The target was the ribosome maturation protein SDO1/SBDS C-terminal domain-containing protein from Agaricomycetes.

Target sequence: MRVRVTMPVNDGKRLREQIVEGAEKVEGDEMGQEEWEVVMLIDPGQFRVMNELLQKECKGKGRIETMSFAATASS

Starting nanobody, numbered sequentially along the chain: DVQLQASGGGSVQAGGSLRLSCVASQNIRSFYFMGWYRQVPGSQRERVALITTDGTIYAGSVEGRFTISRDNAKNSIYLQMNNLKPEDSAVYYCRAISRNAYWGQGTQVTVSS

The predicted pose of the binder on its target:
Amino acid sequence: MRVRVTMPVNDGKRLREQIVEGAEKVEGDEMGQEEWEVVMLIDPGQFRVMNELLQKECKGKGRIETMSFAATASS
Amino acid sequence: DVQLQASGGGSVQAGGSLRLSCVASQNIRSFYFMGWYRQVPGSQRERVALITTDGTIYAGSVEGRFTISRDNAKNSIYLQMNNLKPEDSAVYYCRAISRNAYWGQGTQVTVSS
């Protein structure tokens, strides 16, 4: 499944390794001035654990979103 | 800090079995992910298996032959490797992910034809 993860840039620098470890492929990785955004493919079974990591380590400032049909529908 | 101790490597003939163990210095319930990775000389480390509270994930090349498991009471994970092939020869690493990411020391697995 394709997901987009966003969080404040300082949290992204701290957590990037852990976040991308669960990815089968990283399709986008952009460390902006205020936010880090990564688009990646993960196994669907990892979504809950990834969301738990974001909730506990970013205290509600991190987000993960599914990108259903993003590769085929929203071109 | 967290230490991971991997063991159980060795030499075995093709078709044989080995069981790897990884003991953590802290309660493994605190990790988001644990897993086994392997590295052949000249290549990058590749993921072999992951385990979470929700289940297990295997690389396609080992599915059906390898089984990852965990024992919370012993703070350990295991990799049961059956029907070993020469291409499974590598240094195997234990990995754990919490607030930080950790690697264990490697254990060599050598499968001869």

Every structure here was a computer model, and every binding outcome a prediction drawn from such models rather than a measurement.

We begin with Y32I, in the binder's CDR1. The tyrosine lay against the target's helical residues E52, L53, K56 and E57, and hydrogen-bonded to E57. The variant was predicted to bind worse, so the starting design remained the reference, our best design so far. No reliable pose emerged. Isoleucine has neither a broad ring nor a hydroxyl, and probably could not cover the same patch.

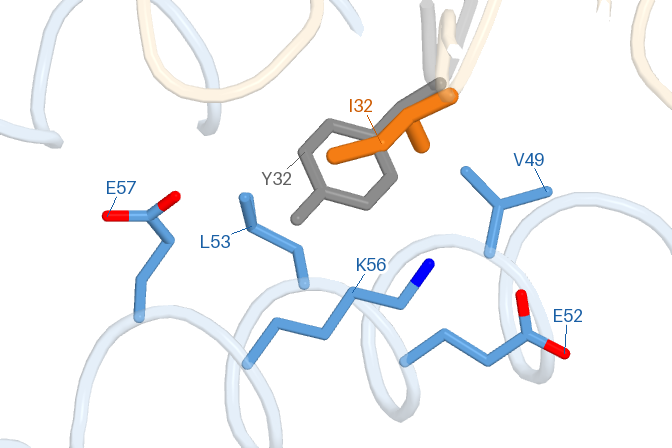
Y32I beside target V49, E52, L53, K56 and E57, with the old side chain in gray, the new one in orange and the target's residues in blue. These views use one predicted model apiece and draw its polar contacts as dashes; a bond that most other predictions lack is treated as absent in the text.

The next step was Y32N+F33Y+R99H. Besides Y32, this involved its neighbor F33, which rested on target V49, and R99 in CDR3, which touched target E57 and bonded to Q18 through its backbone. The predicted effect was negative. The model could not place the binder with confidence, and with the changes arriving together, none could be singled out.

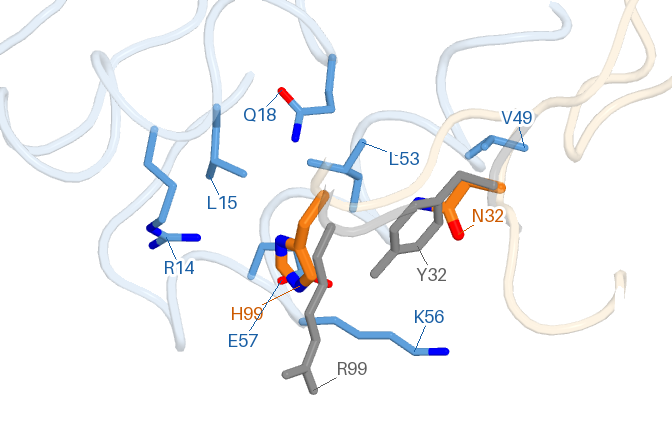
R99H and Y32N laid onto the earlier pose, near target Q18, L53, K56 and E57.

Then came L50R+T52I+N100Q. In CDR2, L50 grazed target Q46 and T52 sat against V49, while N100 in CDR3 brushed Q18. This design was predicted to bind worse than the reference, again without a dependable pose. Larger side chains may have crowded the CDR2 surface, but that was only a guess.

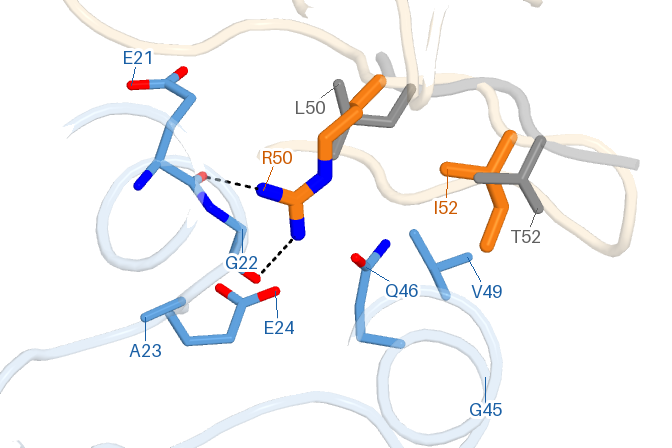
L50R and T52I with target E21, G22, Q46 and V49.

In G55S+R99S+A101I, the CDR2 glycine had no lasting contact, R99 met target Q18 and E57, and A101 in CDR3 touched E17. Here the predicted effect was positive, and the variant became the reference. S55 now lay against target G45, and I101 reached Q18 as well as E17. S99 gave up E57 but kept the bond to Q18, which needed only its backbone. The added contact surface plausibly helped, though the credit belonged to the set.

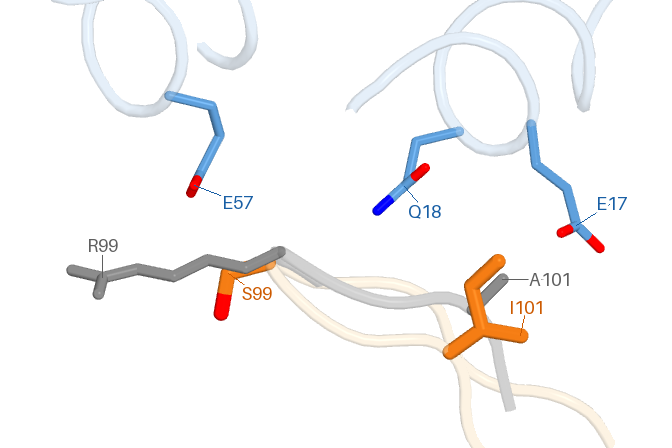
R99S and A101I with target E17, Q18 and E57.

On that design we saw Y32F+S55T+I57S. Binder Y32 now covered target V49, E52, L53 and E57, still bonding to E57; S55 touched G45, and I57 in CDR2 touched D43. The variant was predicted to bind far worse, and its placement was uncertain. Phenylalanine lacks the hydroxyl for the E57 bond, but either CDR2 change could also have been responsible.

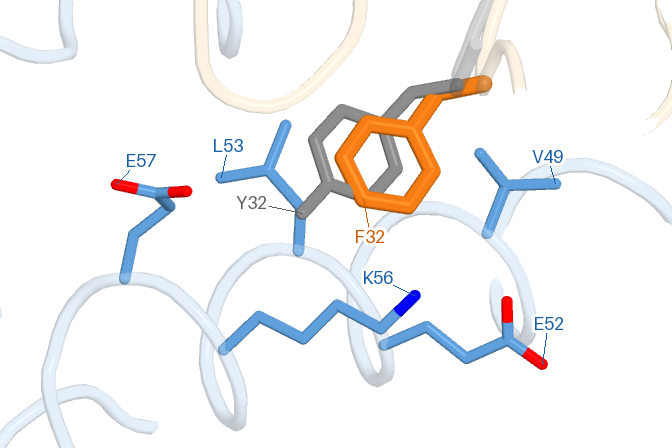
Y32F with target V49, E52, L53, K56 and E57.

F33Y+I57N+I97L followed. The binder's F33 lay on target E21 and V49, I57 on D43, and I97 in CDR3 on Q18 and E21. The predicted effect was strongly negative. Nonpolar contacts had been reshaped or made more polar in every CDR at once, and without a trustworthy pose their shares could not be separated.

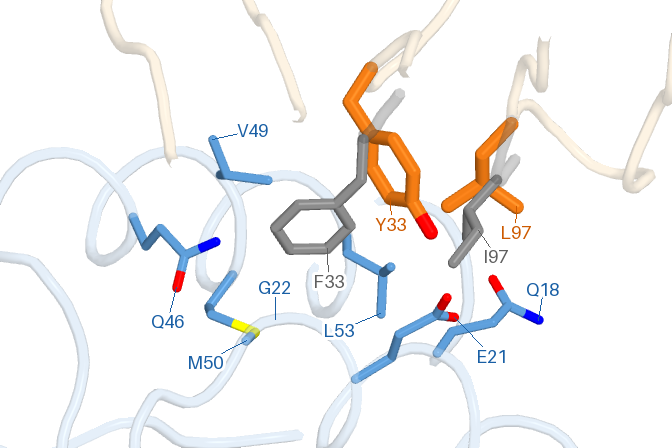
F33Y and I97L with target Q18, E21, G22, V49 and M50.

Y32S came by itself, replacing the ring that spanned target V49, E52, L53 and E57. It was predicted to bind much worse, and the model found no convincing arrangement. Serine has a hydroxyl, but on a very short stalk. Taken with isoleucine, this suggested that the site needed tyrosine's reach and flat surface, and that neither greasiness nor a hydroxyl was enough alone.

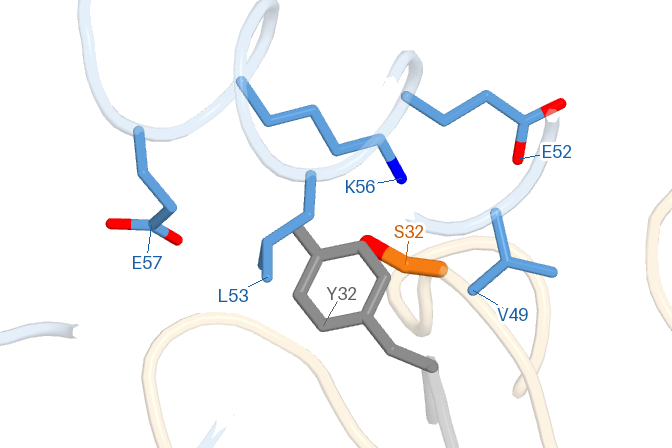
Y32S with target V49, E52, L53, K56 and E57.

The next change was D54G, in CDR2. This aspartate had formed a salt bridge with target R48 in the starting design, but by now only skimmed G45, R48 and V49. The variant was predicted to bind better and took over as the reference. Glycine kept just a faint touch on G45, so new contacts did not explain the gain. Perhaps it relaxed the loop, or removed a charge that no longer had a steady partner.

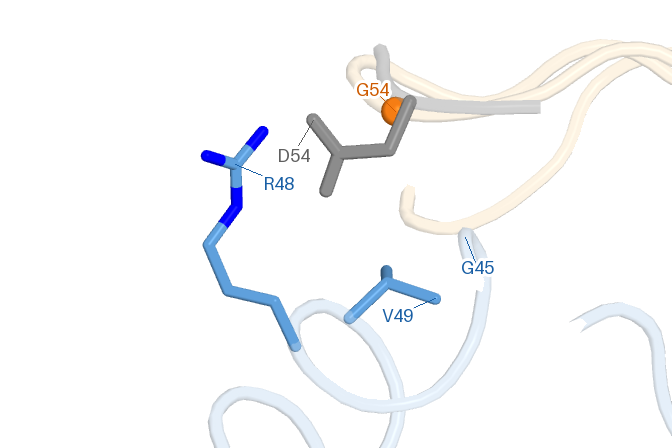
D54G with target G45, R48 and V49.

I97V took a single carbon from the CDR3 side chain resting on target Q18 and E21. Its predicted effect was positive, and it was carried forward. Valine touched the same residues as isoleucine. The smaller branched group may have fitted the helix more comfortably, although the contacts themselves showed no reason.

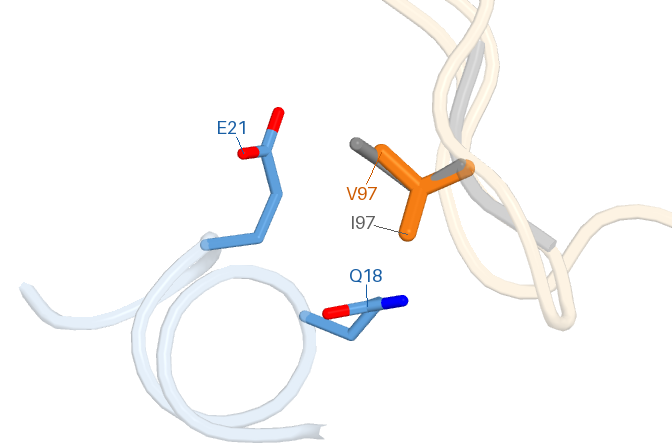
I97V with target Q18 and E21.

F33Y then returned on its own, at a point when the phenylalanine lay against target E21, G22 and V49. Binding was predicted to be far worse. Of those partners, the tyrosine kept only V49. Elsewhere, binder Y32 lost V49, S55 lost D43, and framework R47 lost its hydrogen bond to the backbone of target A23, while I57 picked up Q46. Apparently there was no good place for an extra hydroxyl, and accommodating it disturbed the surrounding contacts.

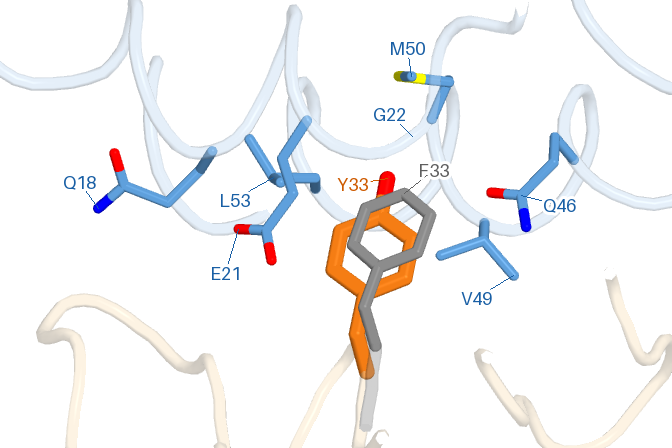
F33Y with target E21, G22, Q46, V49 and M50.

L50R was also tested alone, replacing a leucine that now leaned on target E21. The predicted effect was large and negative. The arginine did hydrogen-bond to the backbone of target E21 and A23, and it touched G22, but the whole binder shifted. Its Y32 left target V49, E52 and L53 for I19 and G22. So the new bonds seemed to come at the price of pulling the tyrosine from its patch.

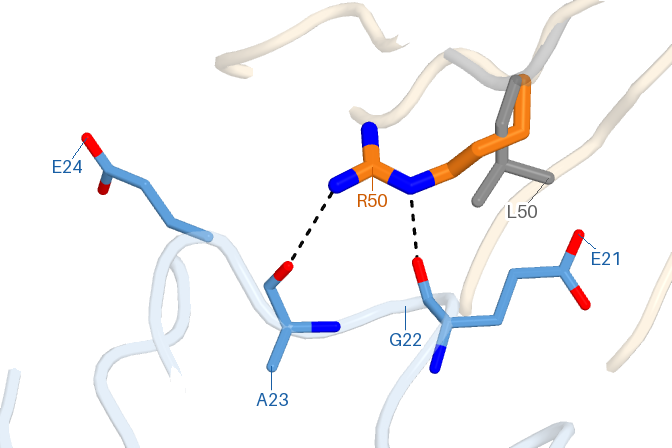
L50R, with the old binder laid onto the new pose, near target E21, G22, A23 and E24.

With T53R, the arginine went to a CDR2 position that had no steady contact with the target. The variant was predicted to bind about as well as the reference, which stayed in place. R53 did form a salt bridge with target E52. An exposed ion pair can gain little over the water it displaces, which may be why it made no clear difference.

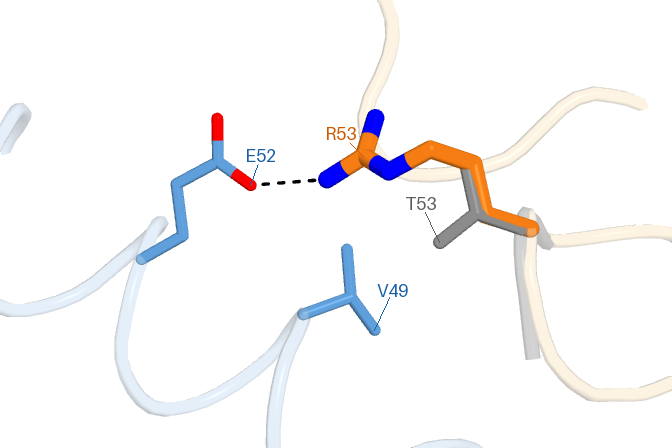
T53R with target V49 and E52.

Next was L50A+S98G+S99D. Binder L50 touched target E21, while in CDR3, S98 grazed Q18 and S99 made the backbone bond to it. This combination was predicted to bind far worse and gave no credible pose. A lost leucine contact, a floppier loop and a new negative charge facing an acidic surface were all possible causes.

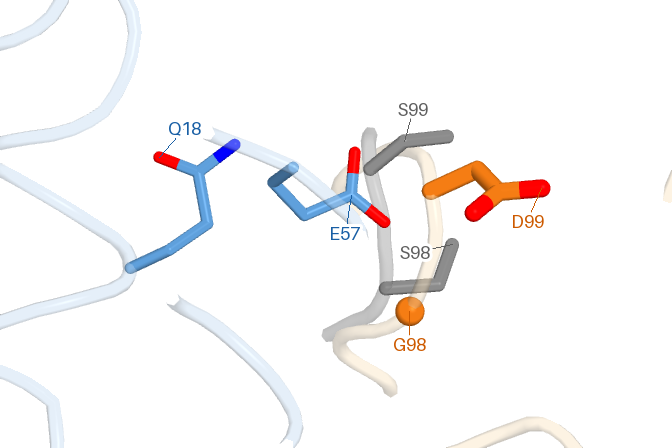
S99D and S98G laid onto the earlier pose, near target Q18 and E57.

L50R+V97S+S99G changed the leucine on target E21, the valine on Q18 and E21, and the serine bonded to Q18. The predicted effect was sharply negative, with the binder's position unresolved. L50R had already been costly alone, so this told us little about the CDR3 changes.

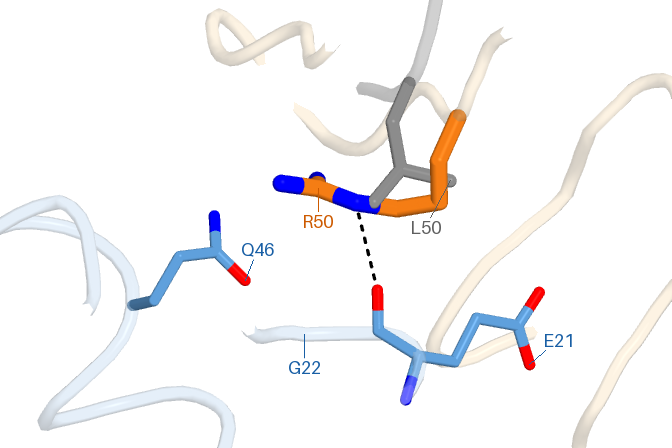
L50R with target E21, G22 and Q46.

In L50V+R95P+N100F, the leucine again started on target E21, and N100 was only lightly in touch with Q18. R95, at the base of CDR3, lay against E21 and formed salt bridges with E17 and E21. The variant was predicted to bind much worse, and no pose could be trusted. Proline cannot pair with those glutamates and might distort the backbone, making it a likely but unproven cause.

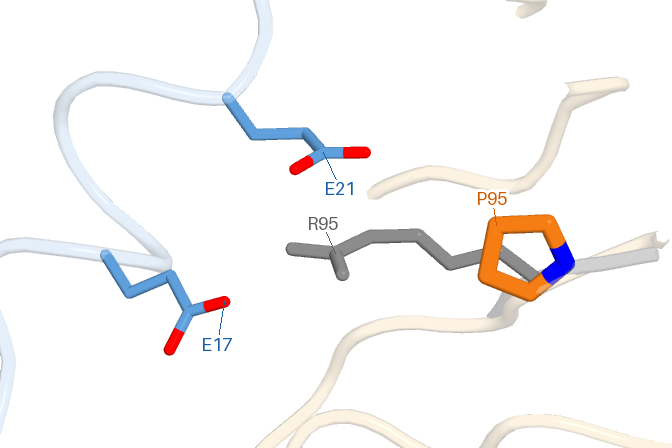
R95P laid onto the earlier pose, near target E17 and E21.

S98T+N100L+I101Y stayed within CDR3, where S98 and N100 brushed target Q18 and I101 rested on E17 and Q18. Once more the predicted effect was strongly negative. Tyrosine may have been too bulky against the helix, or the loop may have needed its asparagine; the uncertain pose left that open.

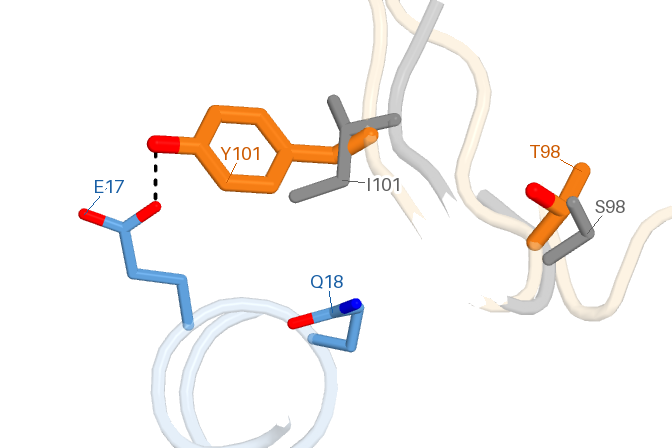
I101Y and S98T with target E17 and Q18.

T52A trimmed the CDR2 threonine that sat against target V49. It was predicted to bind better, giving us a new reference. Alanine itself hardly reached V49, but binder F33 gained a contact with target Q46, and S55 traded a simple contact with D43 for a hydrogen bond. The smaller residue probably gave its neighbors room to settle. That would also fit the earlier setback involving isoleucine here, though other changes had accompanied it.

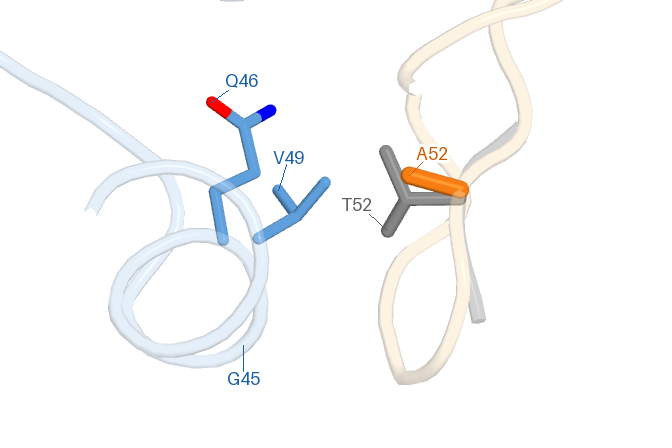
T52A with target G45, Q46 and V49.

Then came R29D+T53R+S98T. Binder R29 in CDR1 had no steady contact, T53 just grazed target G45, and S98 just grazed Q18. The predicted effect was positive, and these changes were kept. R53 lay against target V49 and formed a salt bridge with E52, whereas D29 stayed clear of the target and T98 remained marginal. It was tempting to credit the arginine, but alone, before T52A, it had been neutral. Either its new surroundings or its companions could have made the difference.

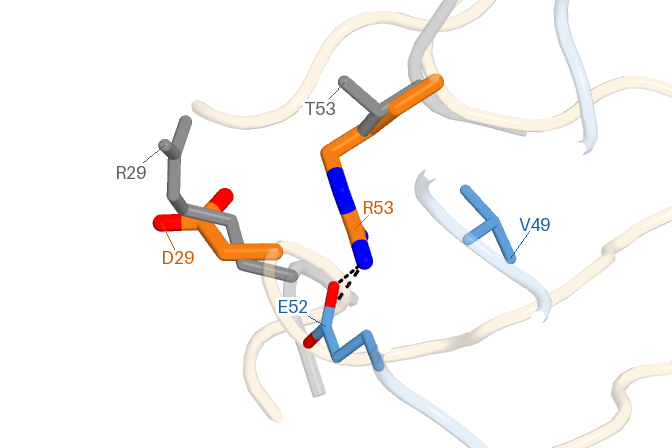
T53R and R29D, with target V49 and E52.

That design was the best overall, predicted to bind far better than the start and modeled with a confident interface. It carried R29D+T52A+T53R+D54G+G55S+I97V+S98T+R99S+A101I.

Final sequence: DVQLQASGGGSVQAGGSLRLSCVASQNIDSFYFMGWYRQVPGSQRERVALIARGSTIYAGSVEGRFTISRDNAKNSIYLQMNNLKPEDSAVYYCRAVTSNIYWGQGTQVTVSS

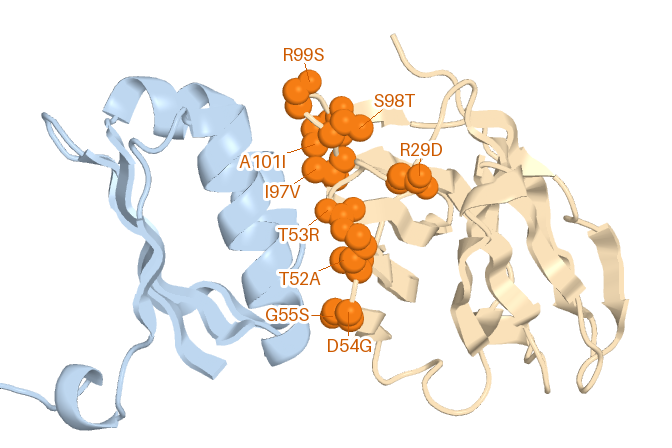
The whole final complex, with the target in pale blue, the binder in pale orange and the side chains that differ from the start as orange spheres.

So what did this target want? The predictions favored a pair of aromatics in the binder's CDR1: tyrosine at 32, covering target V49, E52 and L53 and bonding to E57, and phenylalanine at 33, spanning E21, G22, Q46, V49 and M50. Target E21 was a hub. Binder R95 paired with its charge, framework Y37 hydrogen-bonded to it, R47 bonded to its backbone and that of A23, and L50 and V97 rested against it. Those roles of Y37 and R47 were never tested by a change.

Around that core, the models preferred modest nonpolar side chains, with valine at 97 and, as part of a set, isoleucine at 101 along target E17 and Q18. Serine sufficed for the backbone bond from 99. In CDR2 they favored alanine at 52 and glycine at 54, with serine at 55 bonding to target D43 and isoleucine at 57 lying on G22 and E24. Arginine at 53 could reach target E52, but had no demonstrated benefit by itself.

The clearest things to avoid, on these predictions, were losing the ring at 32, adding a hydroxyl at 33 and putting arginine at 50. Even on this acidic surface, an added positive charge did not guarantee better predicted binding, while each single change that improved it made a side chain smaller.